# Fitting a nanobody to an HTH IS408-type domain

How do you grip a small protein whose helices and loops are crowded with charged side chains? Polar groups are comfortable in water, so a binder that covers them must replace the hydrogen bonds it takes away. That is our problem with this target, a bacterial HTH IS408-type domain-containing protein.

Here is the target: MAKKKKRTAMRKIREILRLHFDSKSSNRQIADALQMSKTNVYNSLSRFKESELTWPIPEDMPDTELQEGI

Here is our starting nanobody: QVQLQESGGGLVQAGGSLRLSCAASGTTFDIIVMGWYRQAPGKERELVASIGRKGRINYADSVKGRFTISRDNAKNTVYLQMNSLKPEDTAVYYCAVRDKDSTNRAGDWSYWGQGTQVTVSS

Folding the sequences together gives this model.
């Protein structure tokens, strides 16, 4: 339950980052593609940009480390 | 209001070493992350390494084990020790920083240096 929700949330975070940085998609385009609110997209990107993480994130970074880093 | 000055580039034989430095000046108190990018002719700029103010370090897979990033907070300076250099490492190396107060701009980084050339010959 809580563990599955966190894996789903981290999967969505990774997709938001990819669409933003690699595809150069707008927040509206990302929200439409992932069927989520523009506010949620904006908040996710803001959290990443205020973190010490940089794009690209390592391919082998586990979800727990990503969650703790943002 | 942050200025970045890279140094330490040059020409070196394959297998050799170089140490890059990047000094940040100006309003540096909000710098979250400092890093190094490189760009070879005809290629896109790529992240080489980054270091956060709390010590989080990231490396590109292609440089892991050969390059070491470090930071001197007293001098607001980031270093890149490059060992076991290969011709594929030939590029212009750019220092970059992300500060806390940056508005969302193109890319992830607030300020960039002018770049320093690294050339690795066979």
């Amino acid at each position: 339950m809580a563990k599955k929700k966190k894996r789903t949330a981290m999967r969505k975070i990774r997709e938001i980052l990819r669409l933003h940085f690699d595809s150069k998609s707008s927040n509206r385009q990302i929200a439409d593609a992932l069927q989520m609110s523009k506010t949620n997209v904006y908040n996710s990107l803001s959290r990443f940009k205020e973190s010490e993480l940089t794009w690209p994130i390592p391919e082998d970074m586990p979800d727990t480390e990503l969650q703790e880093g943002i | 209001q942050v200025q970045l000055q890279e140094s330490g580039g040059g020409l070196v034989q394959a297998g050799g070493s170089l140490r890059l430095s990047c000094a940040a000046s100006g309003t540096t108190f909000d710098i979250i992350v400092m890093g190094w990018y490189r760009q070879a002719p005809g290629k896109e700029r790529e992240l080489v390494a980054s270091i956060g103010r709390k010590g989080r370090i990231n490396y590109a897979d292609s440089v892991k084990g050969r390059f070491t990033i470090s930071r001197d907070n007293a001098k607001n300076t980031v270093y890149l020790q490059m060992n076991s250099l290969k011709p594929e490492d030939t590029a212009v190396y750019y220092c970059a920083v992300r500060d806390k107060d940056s508005t969302n701009r193109a890319g992830d980084w607030s300020y960039w240096g002018q770049g320093t050339q690294v050339t690795v010959s066979s």

Nothing here has been measured, and every structure and effect on binding is a computed prediction. Numbering runs sequentially along each chain, without an antibody scheme. A script chooses the swaps and applies them to the best design so far, which we call the template.

## I to P at position 32 and G to L at position 52

These swaps, in the binding loops CDR1 and CDR2, are expected to hurt. Neither this design nor the start can be placed reliably on the target, so contacts offer no explanation. Proline restricts a backbone and leucine needs more room than glycine, so either might distort its loop.

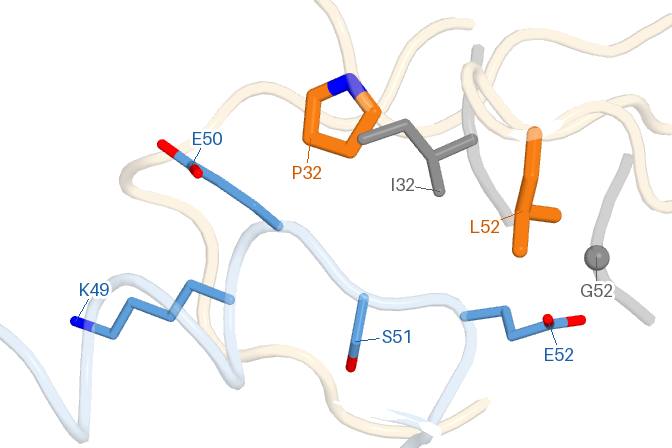
I to P at position 32 and G to L at position 52 appear near target E50 and E52, with old side chains gray, new ones orange and target residues blue. Dashes in these pictures mark polar contacts in a single prediction; the text counts only contacts that most of the models share.

## A to Q at position 106 and D to R at position 108

This CDR3 pair is expected to help, and it becomes the template. A credible binding arrangement now emerges: binder Q106 rests against target K49, while binder R108 lies against target F21 and hydrogen bonds to its backbone. Longer side chains may supply the necessary reach, though we cannot separate their contributions.

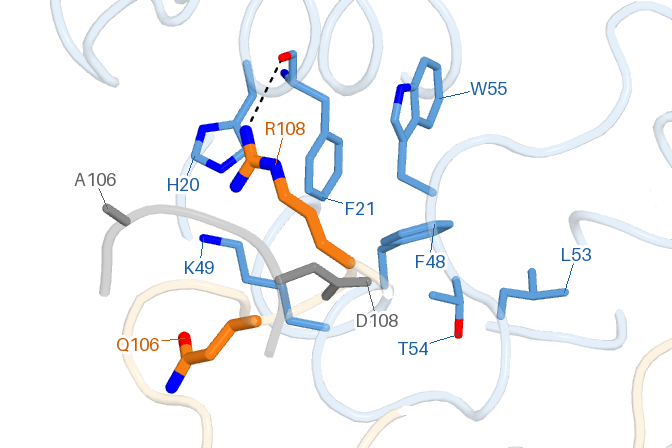
D to R at position 108 and A to Q at position 106 appear with target F21 and K49.

## R to A at position 98, R to D at position 108 and W to F at position 109

Together, these CDR3 swaps are expected to hurt badly. In the template, binder R98 hydrogen bonds to target T54 and the backbone of target K49, S51 and L53. Binder R108 meets target F21, and binder W109 meets target T54. The new design has no dependable placement. Alanine cannot replace arginine's hydrogen bond donors, which is one plausible cause.

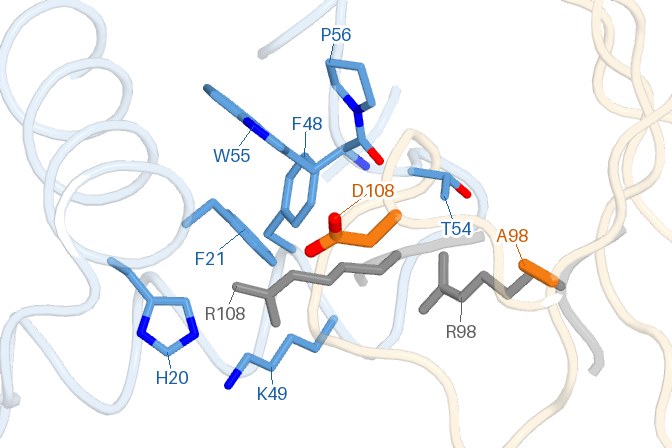
R to A at position 98 and R to D at position 108 are overlaid on the template's pose, near target F21, K49 and T54.

## R to I at position 98, Q to E at position 106 and G to M at position 107

We expect this CDR3 combination to hurt greatly too. The template uses these positions to bond with the target's backbone, including a backbone-to-backbone link from binder G107 to target W55, and to touch target K49. Now the whole arrangement becomes uncertain. Losing arginine's donors is again a suspect, as is methionine's bulk.

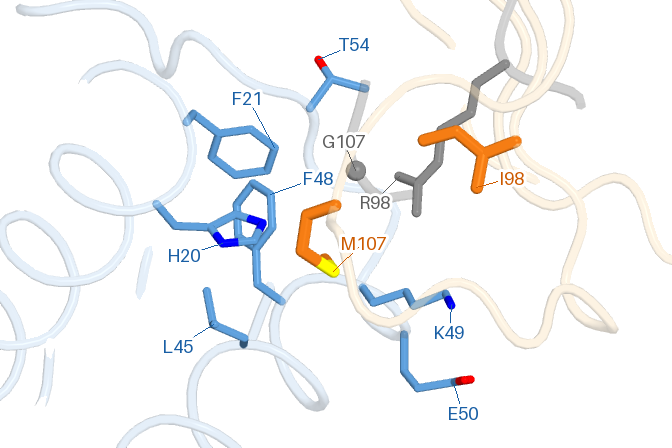
G to M at position 107 and R to I at position 98 appear with target F21, F48 and K49.

## G to Y at position 52 and G to D at position 107

Replacing these glycines, in CDR2 and CDR3, is expected to hurt severely. Binder G52 grazes target E52 in the template and binder G107 bonds to target W55, but this design finds no convincing fit. Added side chains could crowd either spot, and we cannot tell which matters.

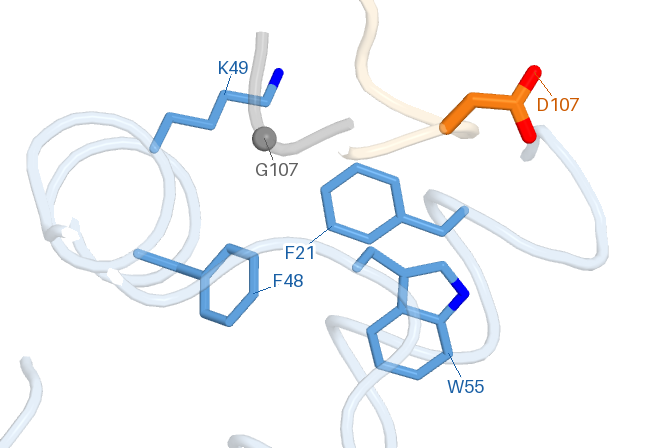
G to D at position 107 is overlaid on the template's pose, beside target F21 and W55.

## T to S at position 103 and R to Q at position 108

These CDR3 swaps are expected to help, and we carry both forward. Where binder R108 reaches only target F21, binder Q108 nestles against target F21, T54 and W55 and hydrogen bonds to the W55 backbone. A shorter, neutral amide may suit this aromatic patch better. Binder position 103, previously without a lasting contact, now brushes target K49.

The nanobody also shifts. Its I32 and R98 gain packing against target E50 and K49 respectively, and its Q106 backbone bonds to target H20. In exchange, binder L47 leaves target P58, binder R56 loses a bond to the backbone of target E65, and binder R98 loses its bond to target T54.

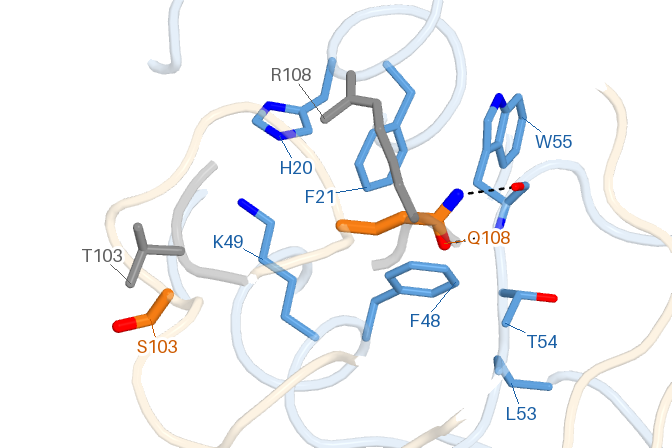
R to Q at position 108 and T to S at position 103 appear with target F21, K49, T54 and W55.

## K to D at position 100 and S to N at position 110

This pair is expected to hurt considerably. Neither CDR3 residue holds onto the target in the template, yet the design loses its reliable placement, so direct contacts do not explain it. Reversing a charge might disturb the loop's shape.

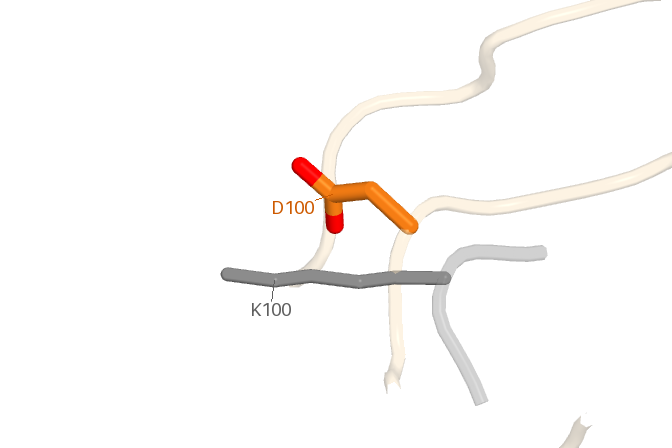
K to D at position 100 is shown, with no target residue close enough to draw.

## V to T at position 33, R to E at position 53 and G to R at position 107

With one swap in each CDR, this set is expected to hurt badly. In the template, binder V33 leans on target E52, the backbone of binder R53 bonds to it, and binder G107 skims target F21 and K49. No trustworthy arrangement survives. A new glutamate near target E52 could be repelled, although the other swaps may contribute.

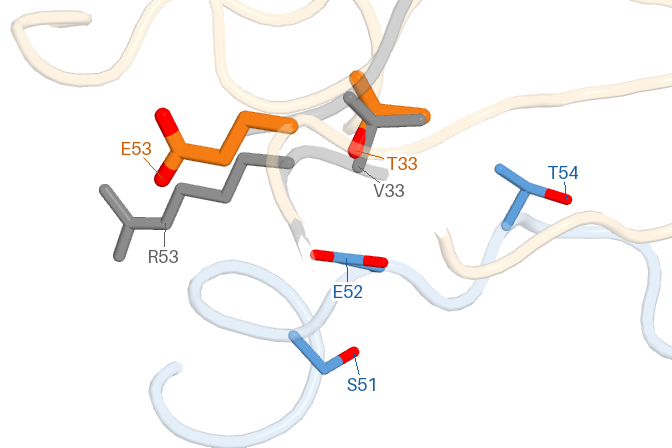
V to T at position 33 and R to E at position 53 appear near target S51, E52 and T54.

## Q to A at position 106 and Q to D at position 108

Restoring these starting residues is expected to hurt a great deal. Binder A106 still bonds to target H20 through its own backbone, but loses glutamine's additional bond to the H20 backbone. Binder D108 keeps target F21 while giving up target T54 and W55. Aspartate may be too short, and too costly to pull out of water, for that patch.

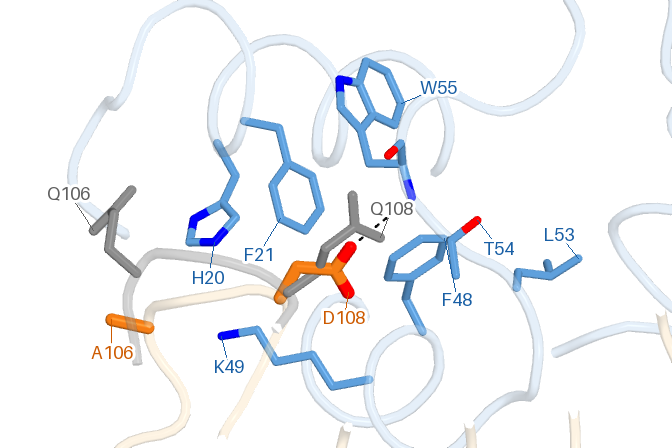
Q to D at position 108 and Q to A at position 106 appear with target H20, F21, T54 and W55.

## K to D at position 100, G to D at position 107 and W to F at position 109

We expect these CDR3 swaps to hurt. Before and after, binder position 100 has no stable partner, 107 skims target F21 and K49, and 109 rests on target T54. The contacts leave the result unexplained, though both designs carrying D100 have now fallen behind.

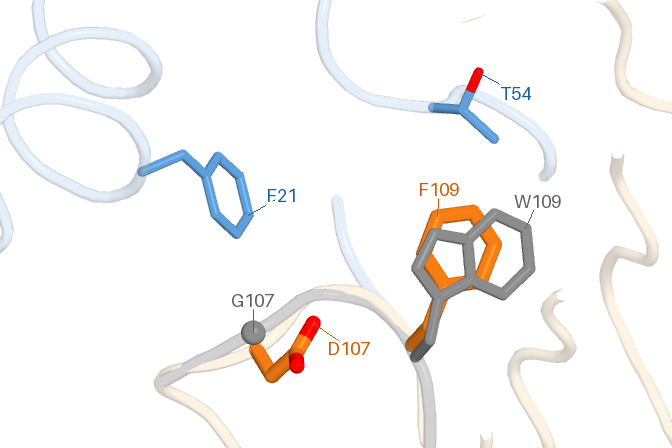
G to D at position 107 and W to F at position 109 appear beside target F21 and T54.

## D to T at position 99

This swap is expected to make little difference, so the template stays. Neither side chain at this CDR3 position engages the target consistently, which may be why removing the charge is tolerated.

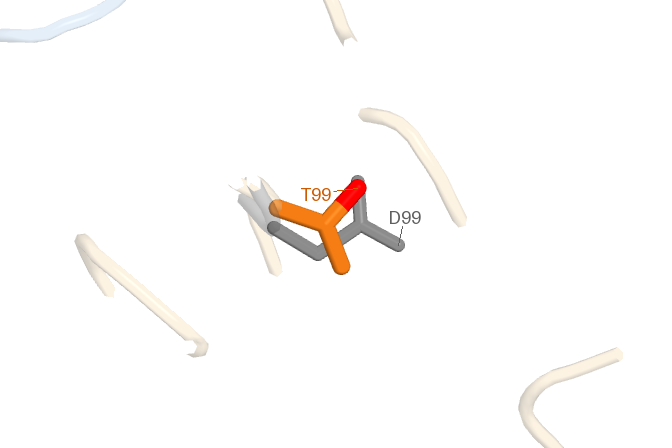
D to T at position 99 is shown, with no target residue within drawing distance.

## R to D at position 56

On its own, this CDR2 swap is expected to hurt severely. Binder R56 forms a salt bridge with target E65, lies against target E52 and L53, and bonds to that E52 through its own backbone. With aspartate, the model cannot settle on a placement. The likely reason is that a short, negative side chain turns attraction to these glutamates into repulsion.

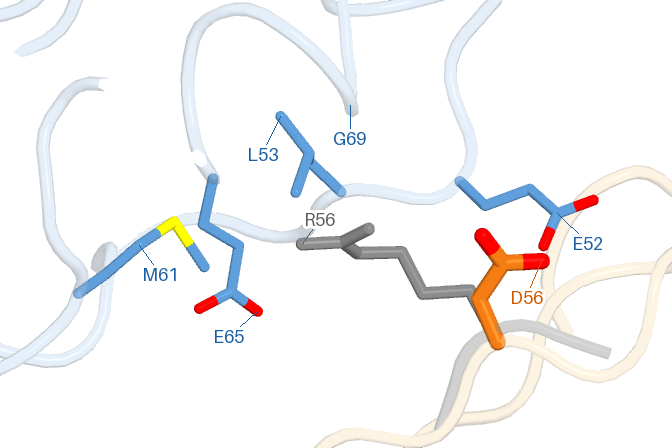
R to D at position 56 is overlaid on the template's pose, near target E52, L53 and E65.

## D to T at position 99, G to D at position 107 and W to F at position 109

This combination is expected to help, giving us a new template. The swapped positions behave as before: binder T99 has no regular partner, D107 grazes target F21 and K49, and binder F109 sits on target T54. The gains appear in CDR2, where binder S50 touches and hydrogen bonds to target T54, and binder N58 meets target P58.

The same swaps at 107 and 109 are expected to hurt when accompanied by D100 instead of T99. That casts suspicion on D100, or on accumulating negative charge in CDR3.

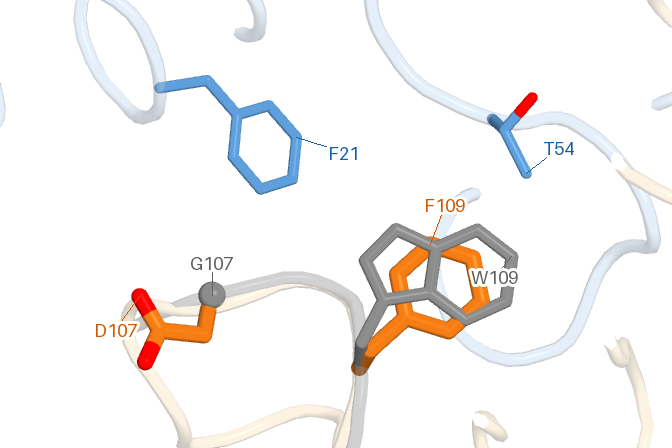
G to D at position 107 and W to F at position 109 are drawn with target F21 and T54.

## S to D at position 103

We expect this CDR3 swap neither to help nor to hurt appreciably, and serine stays. Its faint contact with target K49 disappears. Elsewhere, binder Q106 picks up target K24 while binder N58 stops packing against target P58, perhaps an even trade.

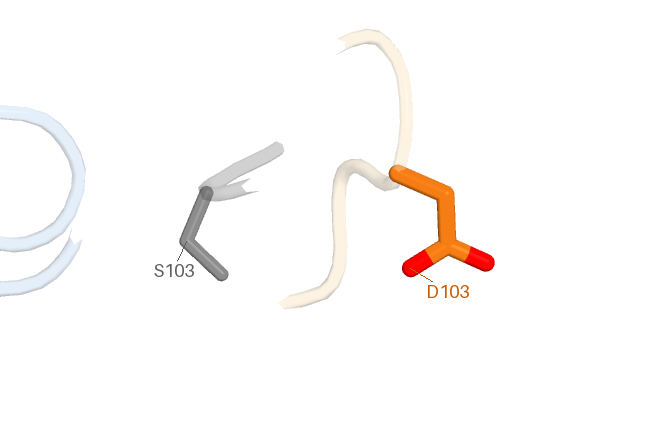
S to D at position 103 is shown with the old binder overlaid on the new pose and no target residue near enough to draw.

## Q to V at position 106 and Q to D at position 108

These swaps are expected to hurt greatly. Binder V106 keeps its backbone bond to target H20 and adds packing there. Binder D108 retains target F21, T54 and the bond to the W55 backbone, but no longer packs against that tryptophan.

Farther away, binder S50 lets go of target T54 and binder N58 loses its hydrogen bond to it. New bonds from binder R98 and S103 to target K49 apparently cannot compensate. Aspartate at 108 again looks suspect, although it is not tested alone.

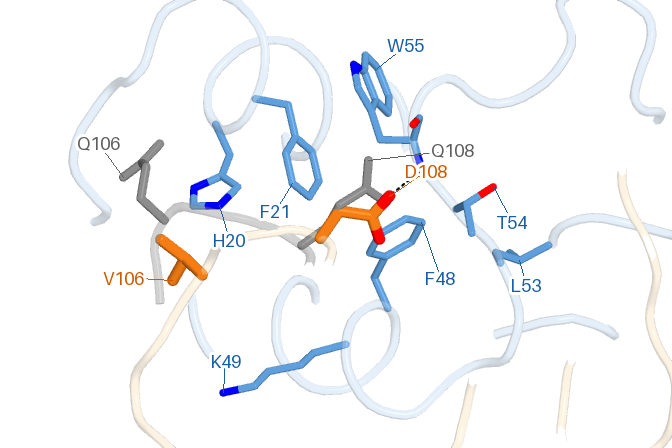
Q to D at position 108 and Q to V at position 106 appear with target H20, F21, T54 and W55.

## S to N at position 110

Here the swap is expected to help, and it joins the template. Neither residue at this CDR3 position makes lasting contact with the target, but L47 in the binder's framework now rests against target P56, so the benefit may be indirect. This also points toward D100 as the trouble in the earlier pairing with N110, although the template has since changed.

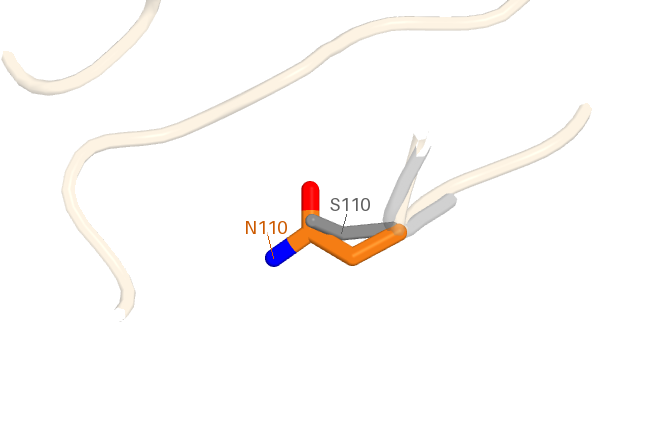
S to N at position 110 is shown, with no target residue close enough to include.

## R to W at position 98 and R to D at position 105

Replacing both CDR3 arginines is expected to hurt badly. In the template, binder R98 lies along target K49 and bonds to the backbone of target S51 and L53, while the backbone of binder R105 bonds to target H20 and K49. Afterward, the placement is unreliable. Like alanine and isoleucine, tryptophan lacks arginine's fan of donors, a possible common cause, though each replacement comes with other swaps.

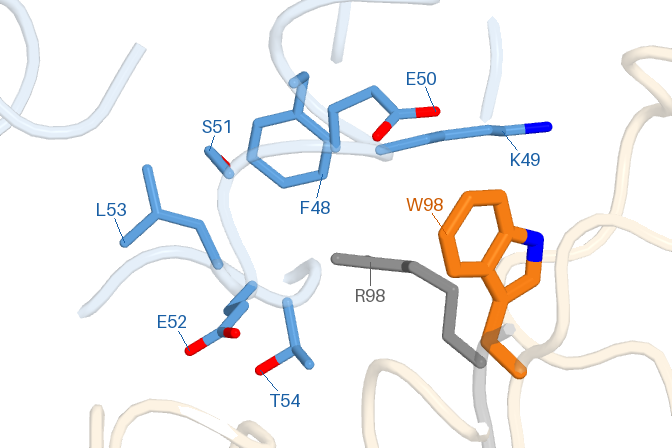
R to W at position 98 appears beside target K49, S51 and L53.

## R to K at position 56 and N to Q at position 104

This pair is expected to leave binding about the same, and we do not carry it forward. Binder K56 preserves the salt bridge to target E65 and the contacts with target E52, losing only target L53. In CDR3, binder N104 merely brushes target N27, Y42 and K49, whereas glutamine packs against target Y42 and bonds to target S46. Binder Q106 also gains bonds to target H20.

Extra contacts thus need not improve a prediction. Set beside the aspartate result, lysine suggests that positive charge is what position 56 chiefly needs.

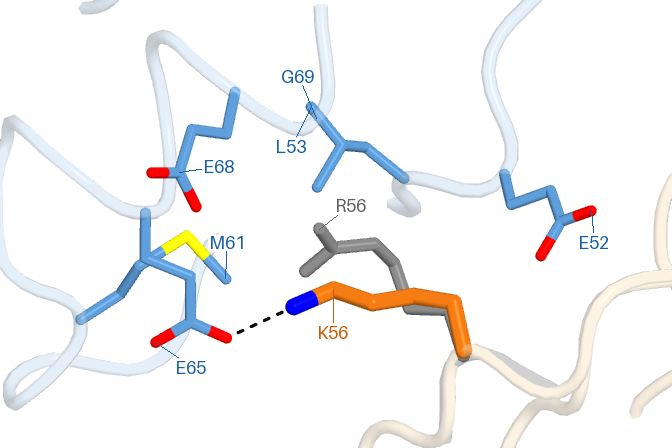
R to K at position 56 appears with target E52, L53 and E65.

## I to V at position 32 and G to R at position 52

We expect these CDR1 and CDR2 swaps to hurt severely. Binder I32 covers target E50 and E52 in the template, with binder G52 just reaching the latter. The new design has no dependable fit. Arginine might seem a natural partner for glutamate, but there may be no room for it, and valine may also give up useful packing.

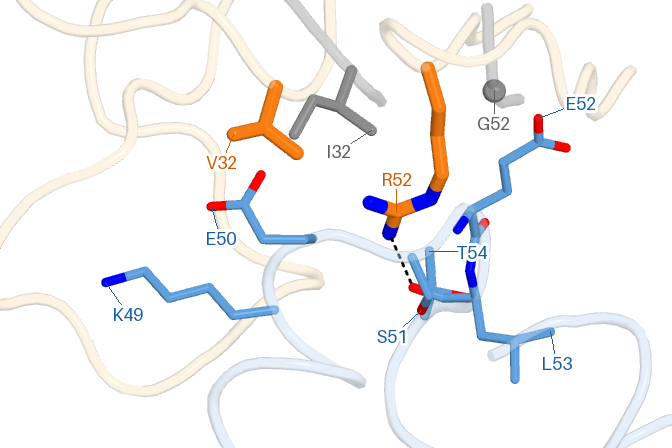
G to R at position 52 and I to V at position 32 appear near target E50 and E52.

## What this target wants from a binder

The best design overall is the template that takes S to N at position 110: QVQLQESGGGLVQAGGSLRLSCAASGTTFDIIVMGWYRQAPGKERELVASIGRKGRINYADSVKGRFTISRDNAKNTVYLQMNSLKPEDTAVYYCAVRTKDSSNRQDQFNYWGQGTQVTVSS

It differs from the start only in CDR3, carrying T99, S103, Q106, D107, Q108, F109 and N110. It is predicted to bind far better than the start, with moderate confidence in the modelled interface.

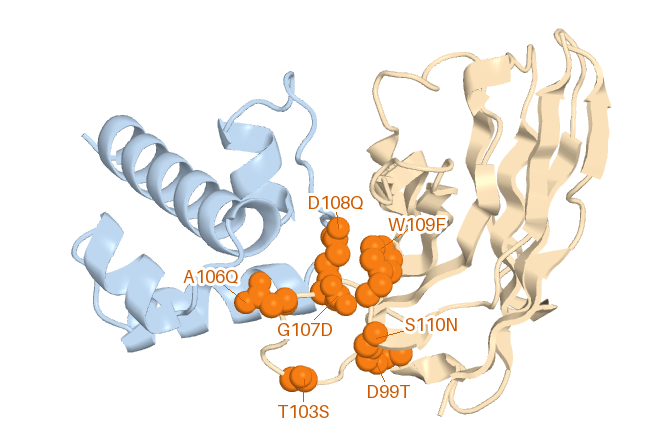
The final complex shows the target in pale blue and the binder in pale orange, with side chains that differ from the start as orange spheres.

The predictions favor a binder that supplies hydrogen bonds along the target's loop from S51 to P58. Binder R98 offers donors to that loop's backbone, while binder S50 and N58 bond to target T54 and the ring of binder F109 rests against it. Around target E52, binder I32 and V33 provide nonpolar packing, and the backbones of binder R53, K54 and R56 provide hydrogen bonds.

They also favor a long, positive side chain at binder position 56, facing target E65, and a neutral glutamine at 108, against target F21 and W55. Asparagine at 110 is preferred even without a direct contact.

What should we avoid? The clearest predicted penalty is for aspartate at binder position 56. Combined swaps also argue, less directly, against replacing R98, enlarging G52, or putting aspartate at 100 or 108. Yet the best design carries aspartate at 107, so we have to judge each charge by where it sits and what accompanies it.